# Fitting a nanobody to a ribbon-helix-helix protein

How can a binder cover a surface where charged side chains, hydrophobic side chains and exposed backbone lie close together? Burying nonpolar groups is generally favorable, but polar groups that lose their water need new partners. This site, made of helices and loops on a ribbon-helix-helix domain-containing protein from Alphaproteobacteria, poses that problem to a nanobody.

Target: MSQTESSTGTSANPKARATMIKGALQKRSMRIAGHRTSLALEIEFWEALEKVARARGLSLPQMIASIDEGRAKDGPDASLASAVRVYVLKHRQ

Starting nanobody: QVQLQESGGGLVQAGGSLRLSCAASGSTSNILAMDWDRQAPGKQRELVATINSAGVINYADSVKGRFTISRDNAKNTVYLQMNSLKPEDTAVYYCNALQELSGGRVRHYWGQGTQVTVSS

Modelled complex:
Amino acid sequence: MSQTESSTGTSANPKARATMIKGALQKRSMRIAGHRTSLALEIEFWEALEKVARARGLSLPQMIASIDEGRAKDGPDASLASAVRVYVLKHRQ
Amino acid sequence: QVQLQESGGGLVQAGGSLRLSCAASGSTSNILAMDWDRQAPGKQRELVATINSAGVINYADSVKGRFTISRDNAKNTVYLQMNSLKPEDTAVYYCNALQELSGGRVRHYWGQGTQVTVSS
């Protein structure tokens, strides 16, 4: 699934749904490990994470669930967004 | 818990072949994917090959046509056949697995790694 479709929302009328968080973050909601989760990342991180998930044959929610499970093992104070960004940094090609 | 045991690494001349094996044991139900990653000294770990539960296979571009991943479901074992080896393939090769747990959680397991050294 290509992120280049940030195209977008062009003209017609999805404007009410395409809220960007200031600082160029893109917020997405999804079900992670049975829970609805909202996660905001810069689009470059979303794109990189999608590429990693595809390469390993996982859906994006499954990939994030794996990262979240590892984060919980490392302690309760790490945010999921931070853990995802670090993961992408360590596994970028 | 899943335990992963790699074997088959070693020293080989350029142009040669090795076959790595990774046996999974323990509570192995609902494995979503099993992968081979590698890490050369001073470099980041990179994905080499993956096979998921549906049999979908992916390779890194640097190994396509030379490496083949396969799986024996009865033995919970994946293999990496490495042909036409090059010095740049020298690395520690890690088997890893992703398992879906109850509630949709996903746990990642890593083996200890096996050294592959390709001499010129």

All structures are computed, as is every verdict on whether an edit strengthens, weakens or maintains binding. Numbering runs sequentially along each chain, without an antibody scheme. Edits are always in the binder, and each variant is compared with the parent, the best design so far.

Initially, binder D35 and D37 form salt bridges with target R56, while binder R105 and R107 pair with target E69. Binder L32 and L98 rest against target L58.

## 1. Positions 35 and 56

What follows from D35R in CDR1 and V56K in CDR2?

Result: The variant is predicted to bind more tightly and becomes the parent. Binder K56 reaches target A55 and G57, where valine had no steady contact. The pose shifts, bringing binder L98 and H108 against target S66. These gains may outweigh the costs: binder R35 puts positive charge beside target R56, and both aspartate salt bridges disappear.

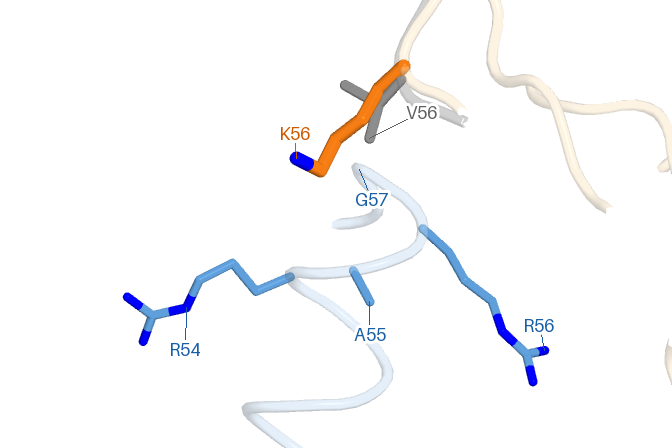
V56K beside target A55 and G57, with the old binder overlaid on the new pose, the old side chain gray, the new one orange and target residues blue. Throughout, dashed lines are the polar contacts of just the one model drawn; a bond that most other predictions lack is treated as absent in the text.

## 2. Positions 52, 58 and 104

How does the parent respond to N52D, N58L and G104F?

Result: Computed binding goes down sharply. Binder N52 had hydrogen-bonded to the backbone of target G57, N58 lay against target A55, and G104 grazed target A33 and A65. Aspartate lacks asparagine's donor group, which may matter, but no reliable complex emerges to check this.

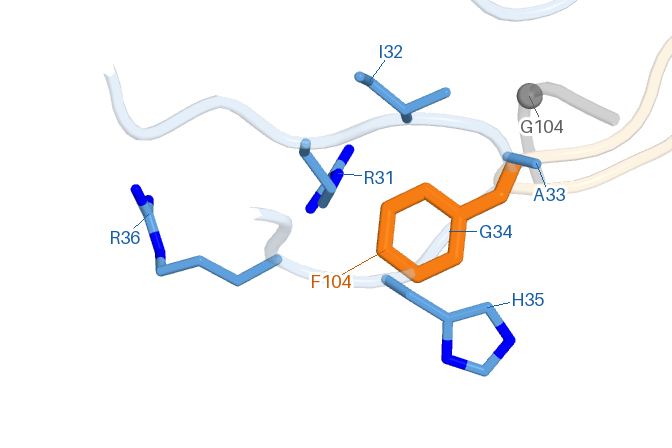
G104F near target A33 and G34, overlaid on the parent's pose.

## 3. Positions 52 and 104

What about N52H with G104S?

Result: This variant is expected to be a much weaker binder, and its placement is uncertain. Histidine may not reproduce binder N52's hydrogen bond to target G57, or CDR3 may need glycine's backbone freedom.

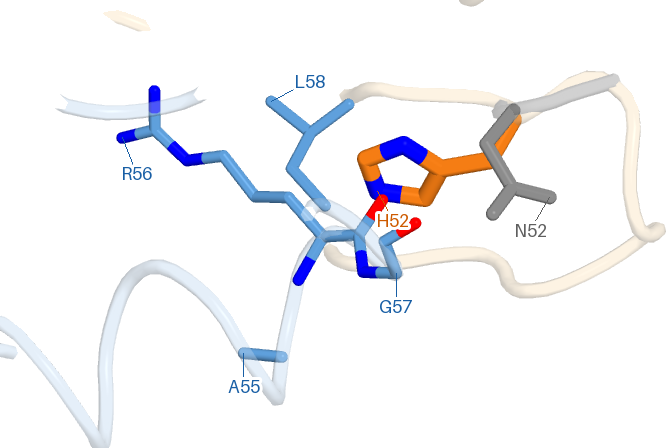
N52H near target G57 and L58, overlaid on the parent's pose.

## 4. Positions 57 and 98

What do I57T in CDR2 and L98W in CDR3 do?

Result: The pair is predicted to impair binding severely. Binder I57 only brushed target A55, while L98 lay against target S66. With no dependable model of the complex, neither the polar threonine nor the bulky tryptophan can be singled out.

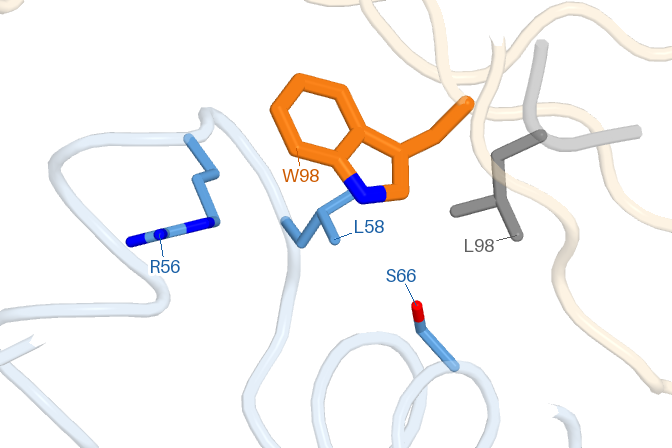
L98W with target R56, L58 and S66.

## 5. Positions 52 and 103

How do N52Y and G103Q fare?

Result: The variant is predicted to bind far worse and finds no convincing orientation. Both edits alter residues that hydrogen-bond to target backbone, binder N52 at target G57 and binder G103 at target G34. Larger side chains could disturb these close approaches.

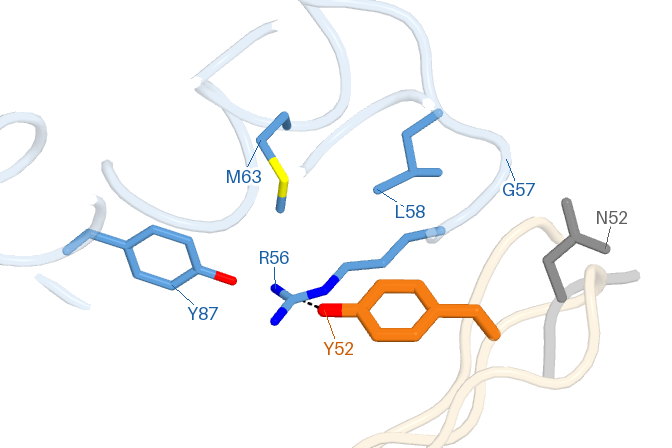
N52Y near target R56, G57 and L58.

## 6. Positions 35 and 108

What happens with R35D and H108S?

Result: Computed binding stays about the same, and the parent is retained. In a shifted pose, binder D35 and D37 regain their salt bridges to target R56. However, binder H108 had hydrogen-bonded to target S66 and lain against S66 and E69, whereas serine merely skims S66. Gains and losses plausibly cancel.

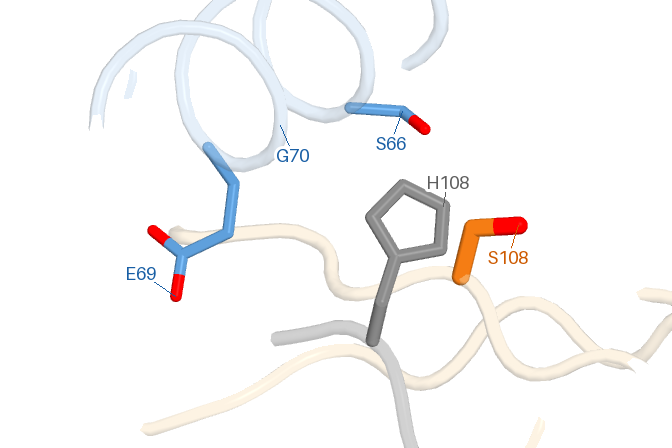
H108S beside target S66 and E69.

## 7. Positions 30, 33 and 58

What is the effect of N30G, A33V and N58Y?

Result: The variant is predicted to bind much more weakly, with no trustworthy docking. Binder N30 and A33, in CDR1, had no lasting target contacts, while N58 touched target A55. Crowding by tyrosine or a change in loop shape could be responsible.

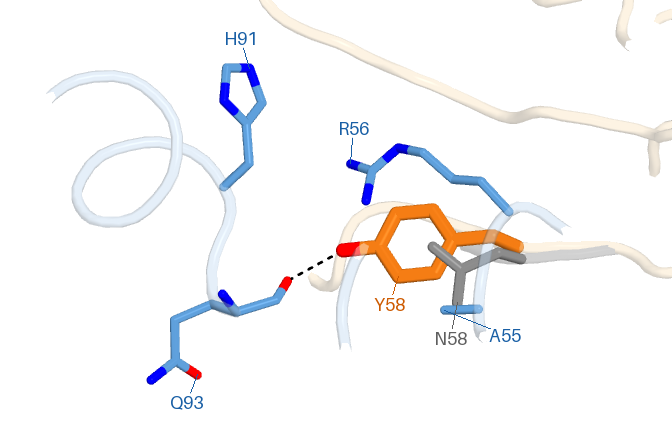
N58Y near target A55 and R56.

## 8. Positions 32 and 107

Where do L32N and R107Y lead?

Result: Computed binding falls steeply, and the complex is poorly defined. The edits remove binder L32's nonpolar surface from beside target Q62 and R107's positive charge from near target E69, though that contact is marginal in this parent.

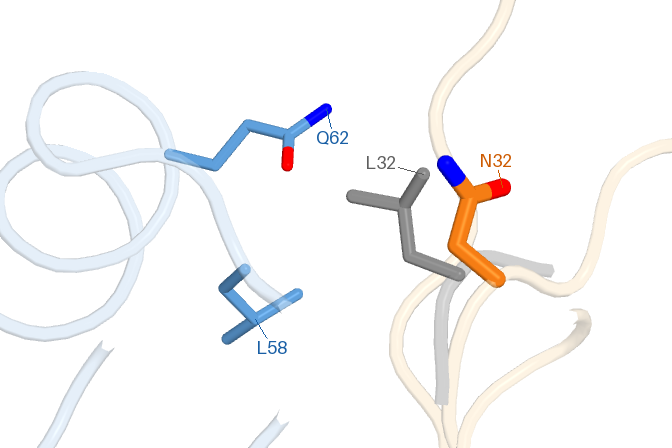
L32N near target L58 and Q62, overlaid on the parent's pose.

## 9. Positions 52, 56 and 98

How does the combination N52I, K56F and L98I behave?

Result: A far weaker binder is expected, without a credible binding mode. Isoleucine cannot supply binder N52's side-chain hydrogen bond to target G57. The other edits reshape residues that touched target A55, G57 and S66, so the cause remains open.

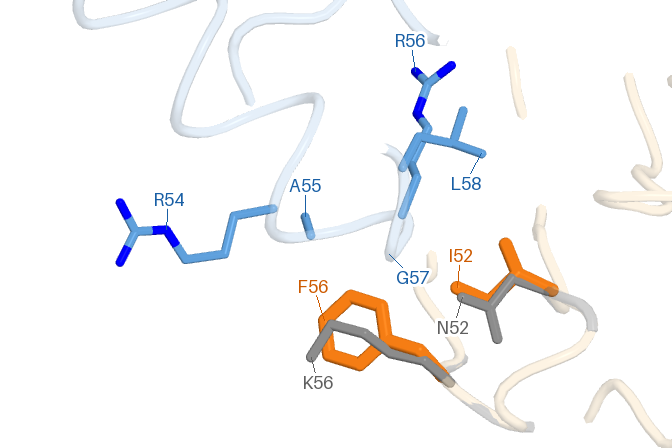
K56F and N52I near target A55 and G57, overlaid on the parent's pose.

## 10. Positions 33 and 58

What do A33V and N58Y do without N30G?

Result: The pair is predicted to impair binding greatly, again leaving the pose unresolved. Variant 7 therefore did not need N30G to fail. Either tyrosine suits the spot beside target A55 poorly, or valine disturbs CDR1, or both.

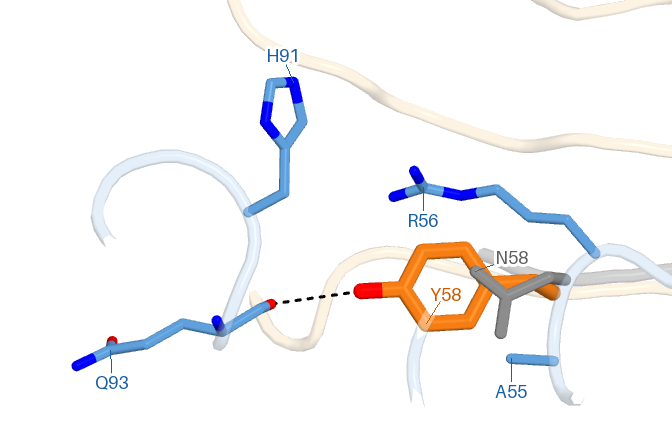
N58Y with target A55, R56, H91 and Q93.

## 11. Positions 104 and 105

What comes of G104N and R105T in CDR3?

Result: The variant is predicted to bind much worse, and no arrangement is well supported. Binder G104 lightly touched target A33 and A65, and R105 rested on target A33. Losing glycine and adding a β-branched neighbor may restrict the loop.

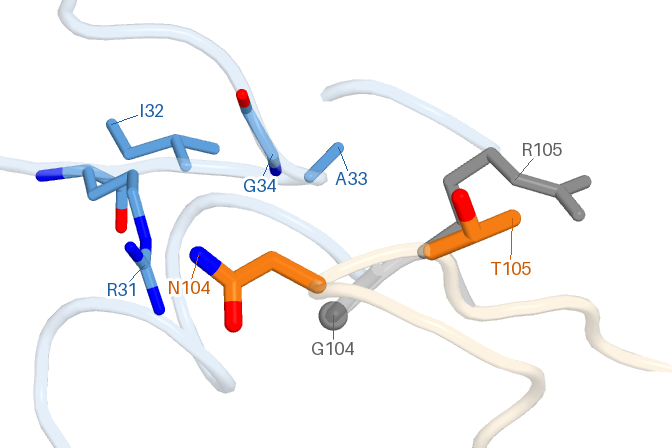
G104N and R105T near target A33 and G34, overlaid on the parent's pose.

## 12. Positions 32, 50 and 56

How do L32M, T50E and K56N compare with the parent?

Result: Computed binding drops a long way. Binder L32 met target Q62, T50 grazed target R56, and K56 covered target A55 and G57. Glutamate might seem a natural partner for target R56, but no reliable structure shows such a pairing.

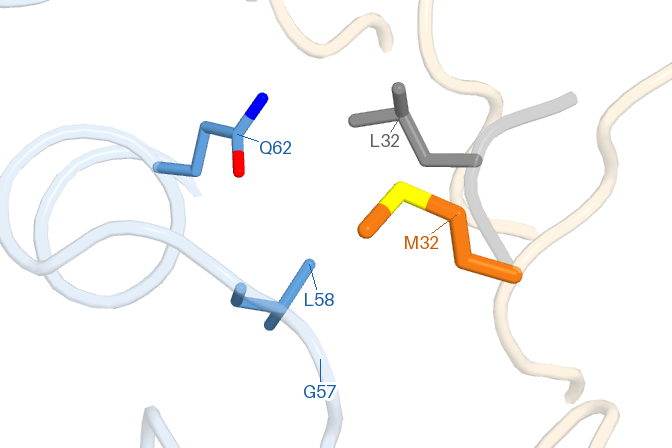
L32M near target L58 and Q62.

## 13. Positions 35, 50 and 98

What follows from R35D, T50N and L98W?

Result: This variant is predicted to bind far more tightly and becomes the parent. The pose shifts, and binder D35 and D37 again form salt bridges with target R56. Binder N50 lies against that arginine and hydrogen-bonds to its backbone, where threonine hardly touched. Binder W98 spreads across target R56, L58, M63 and S66, where leucine met only S66, while binder K56 and H108 lose contacts.

A broad indole ring suits both hydrophobic side chains and arginine's flat face. Its failure in variant 4, alongside binder R35 and T57, suggests that context matters, and no single edit earns the credit.

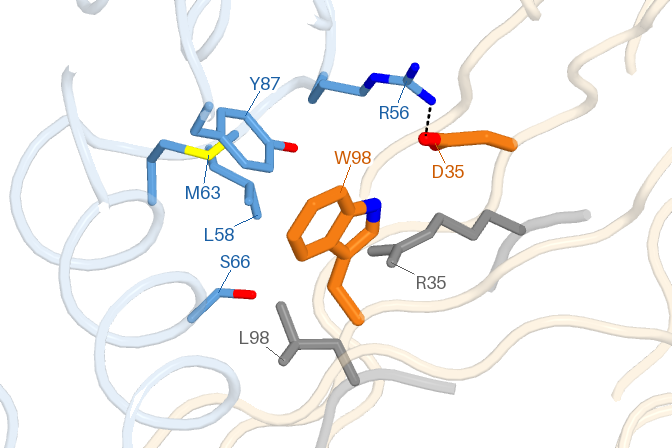
L98W and R35D with target R56, L58, M63 and S66.

## 14. Positions 103, 104 and 106

What do G103W, G104L and V106L do to this parent?

Result: The variant is expected to be a much weaker binder and cannot be placed reliably. Binder G103 shared a backbone hydrogen bond with target G34, and V106 fitted against target Q62, A65 and S66. The added bulk probably disrupts this stretch of CDR3.

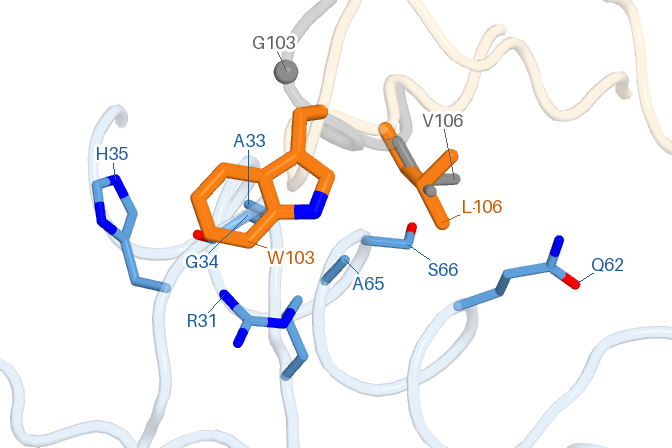
G103W and V106L near target G34, Q62, A65 and S66, overlaid on the parent's pose.

## 15. Positions 50 and 101

How do N50F and L101F fare?

Result: Computed binding goes down markedly. Binder F50 touches target A55, R56 and G57, and F101 presses on target E69, which leucine only grazed. Yet binder N50's hydrogen bond to target R56 is gone, as is binder N58's to target R54. Extra packing apparently cannot replace these backbone partners.

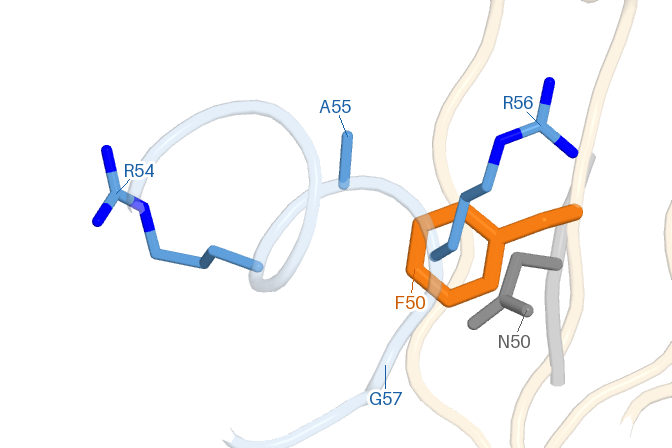
N50F beside target R54, A55, R56 and G57.

## 16. Positions 50, 56 and 98

What happens with N50T, K56I and W98L?

Result: The variant is predicted to bind far more weakly. Binder T50 still touches target R56 but loses the hydrogen bond, and L98 keeps only target L58 from tryptophan's patch. Neither K56 nor I56 of the binder makes steady contact, so the two reversions are the likelier cause.

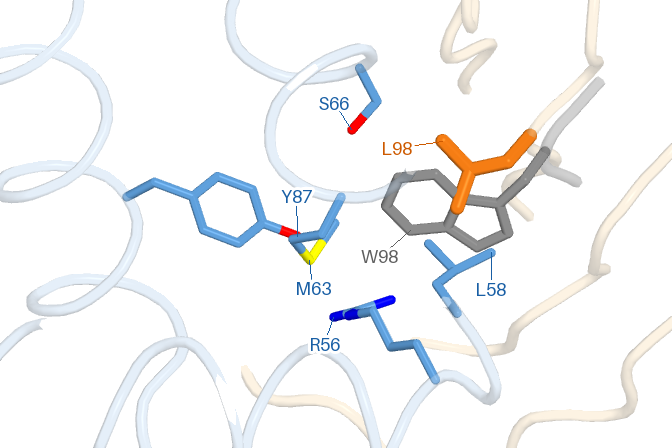
W98L with target R56, L58, M63 and S66.

## 17. Positions 52, 104 and 106

What is the effect of N52M, G104N and V106A?

Result: Together they are predicted to impair binding substantially. Binder M52 keeps the contact with target G57, and N104 gains a hydrogen bond to target R31's backbone and contact with target P61. However, binder A106 retains only target Q62, and N50 leaves target R56 for the backbone of target A55. The new polar contacts seem not to repay these losses.

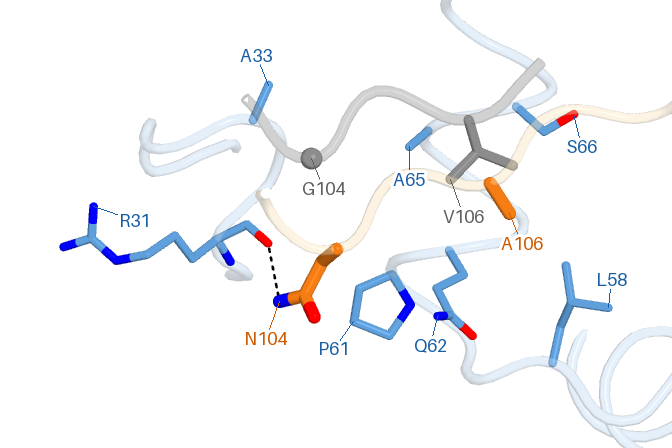
V106A and G104N near target R31, P61, Q62, A65 and S66.

## 18. Positions 105 and 106

Where do R105S and V106T lead?

Result: The variant is predicted to bind worse. Binder S105 hydrogen-bonds to target E69 in place of a salt bridge. Binder T106, shaped like valine, still contacts target A65 and S66 and adds a hydrogen bond to target Q62's backbone. Losing the charge pair, along with binder G103's bond to target G34, may explain the decline.

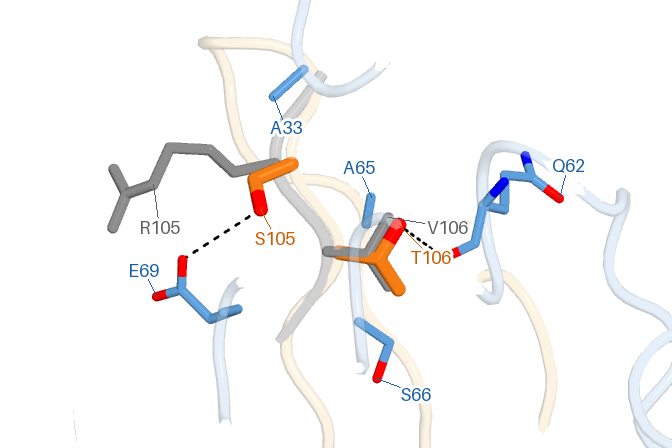
V106T and R105S with target Q62, A65, S66 and E69.

## 19. Positions 32 and 106

What comes of L32S and V106I?

Result: Computed binding falls heavily, with no dependable pose. Serine is probably too small and polar to replace binder L32 against target L58 and Q62. Isoleucine may also crowd target Q62, A65 and S66, where valine fitted.

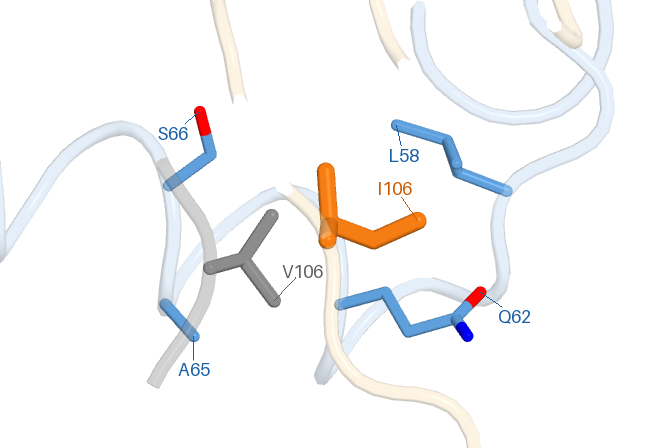
V106I near target Q62, A65 and S66.

## The resulting design

Variant 13 is the best overall, with a confidently modelled interface and much tighter predicted binding than the start. It carries T50N, V56K and L98W, with D35 restored.

Final nanobody: QVQLQESGGGLVQAGGSLRLSCAASGSTSNILAMDWDRQAPGKQRELVANINSAGKINYADSVKGRFTISRDNAKNTVYLQMNSLKPEDTAVYYCNAWQELSGGRVRHYWGQGTQVTVSS

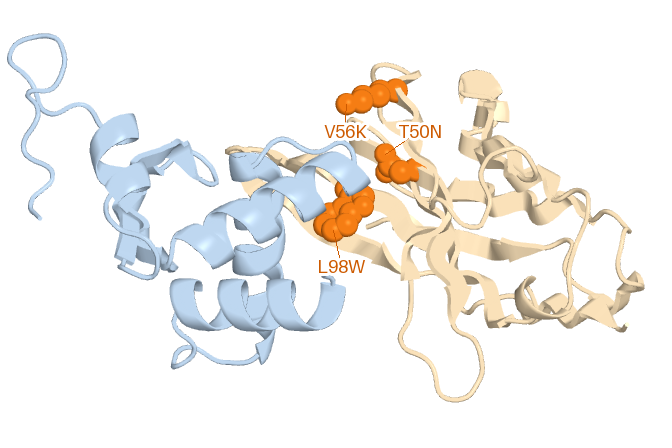
The final complex, with the target pale blue, the binder pale orange and side chains that differ from the start as orange spheres.

## What this target wants

The predictions favor surrounding target R56 with binder aspartates at 35 and 37, a hydrogen-bonding asparagine at 50, and a broad aromatic, W98, that also covers target L58 and M63. They favor hydrophobic binder residues nearby: L32 against target L58 and Q62, L47 against target A55 and R56, and compact V106 against target Q62, A65 and S66. Binder R105 and R107 supply positive charge for target E69.

Near the target's backbone, the models prefer the binder's asparagines at 52 and 58 and glycines at 103 and 104. They argue against replacing these, resizing V106, making position 32 polar, or trading N50's hydrogen bond for bulk. Because every variant combines edits, these single-position preferences remain inferences.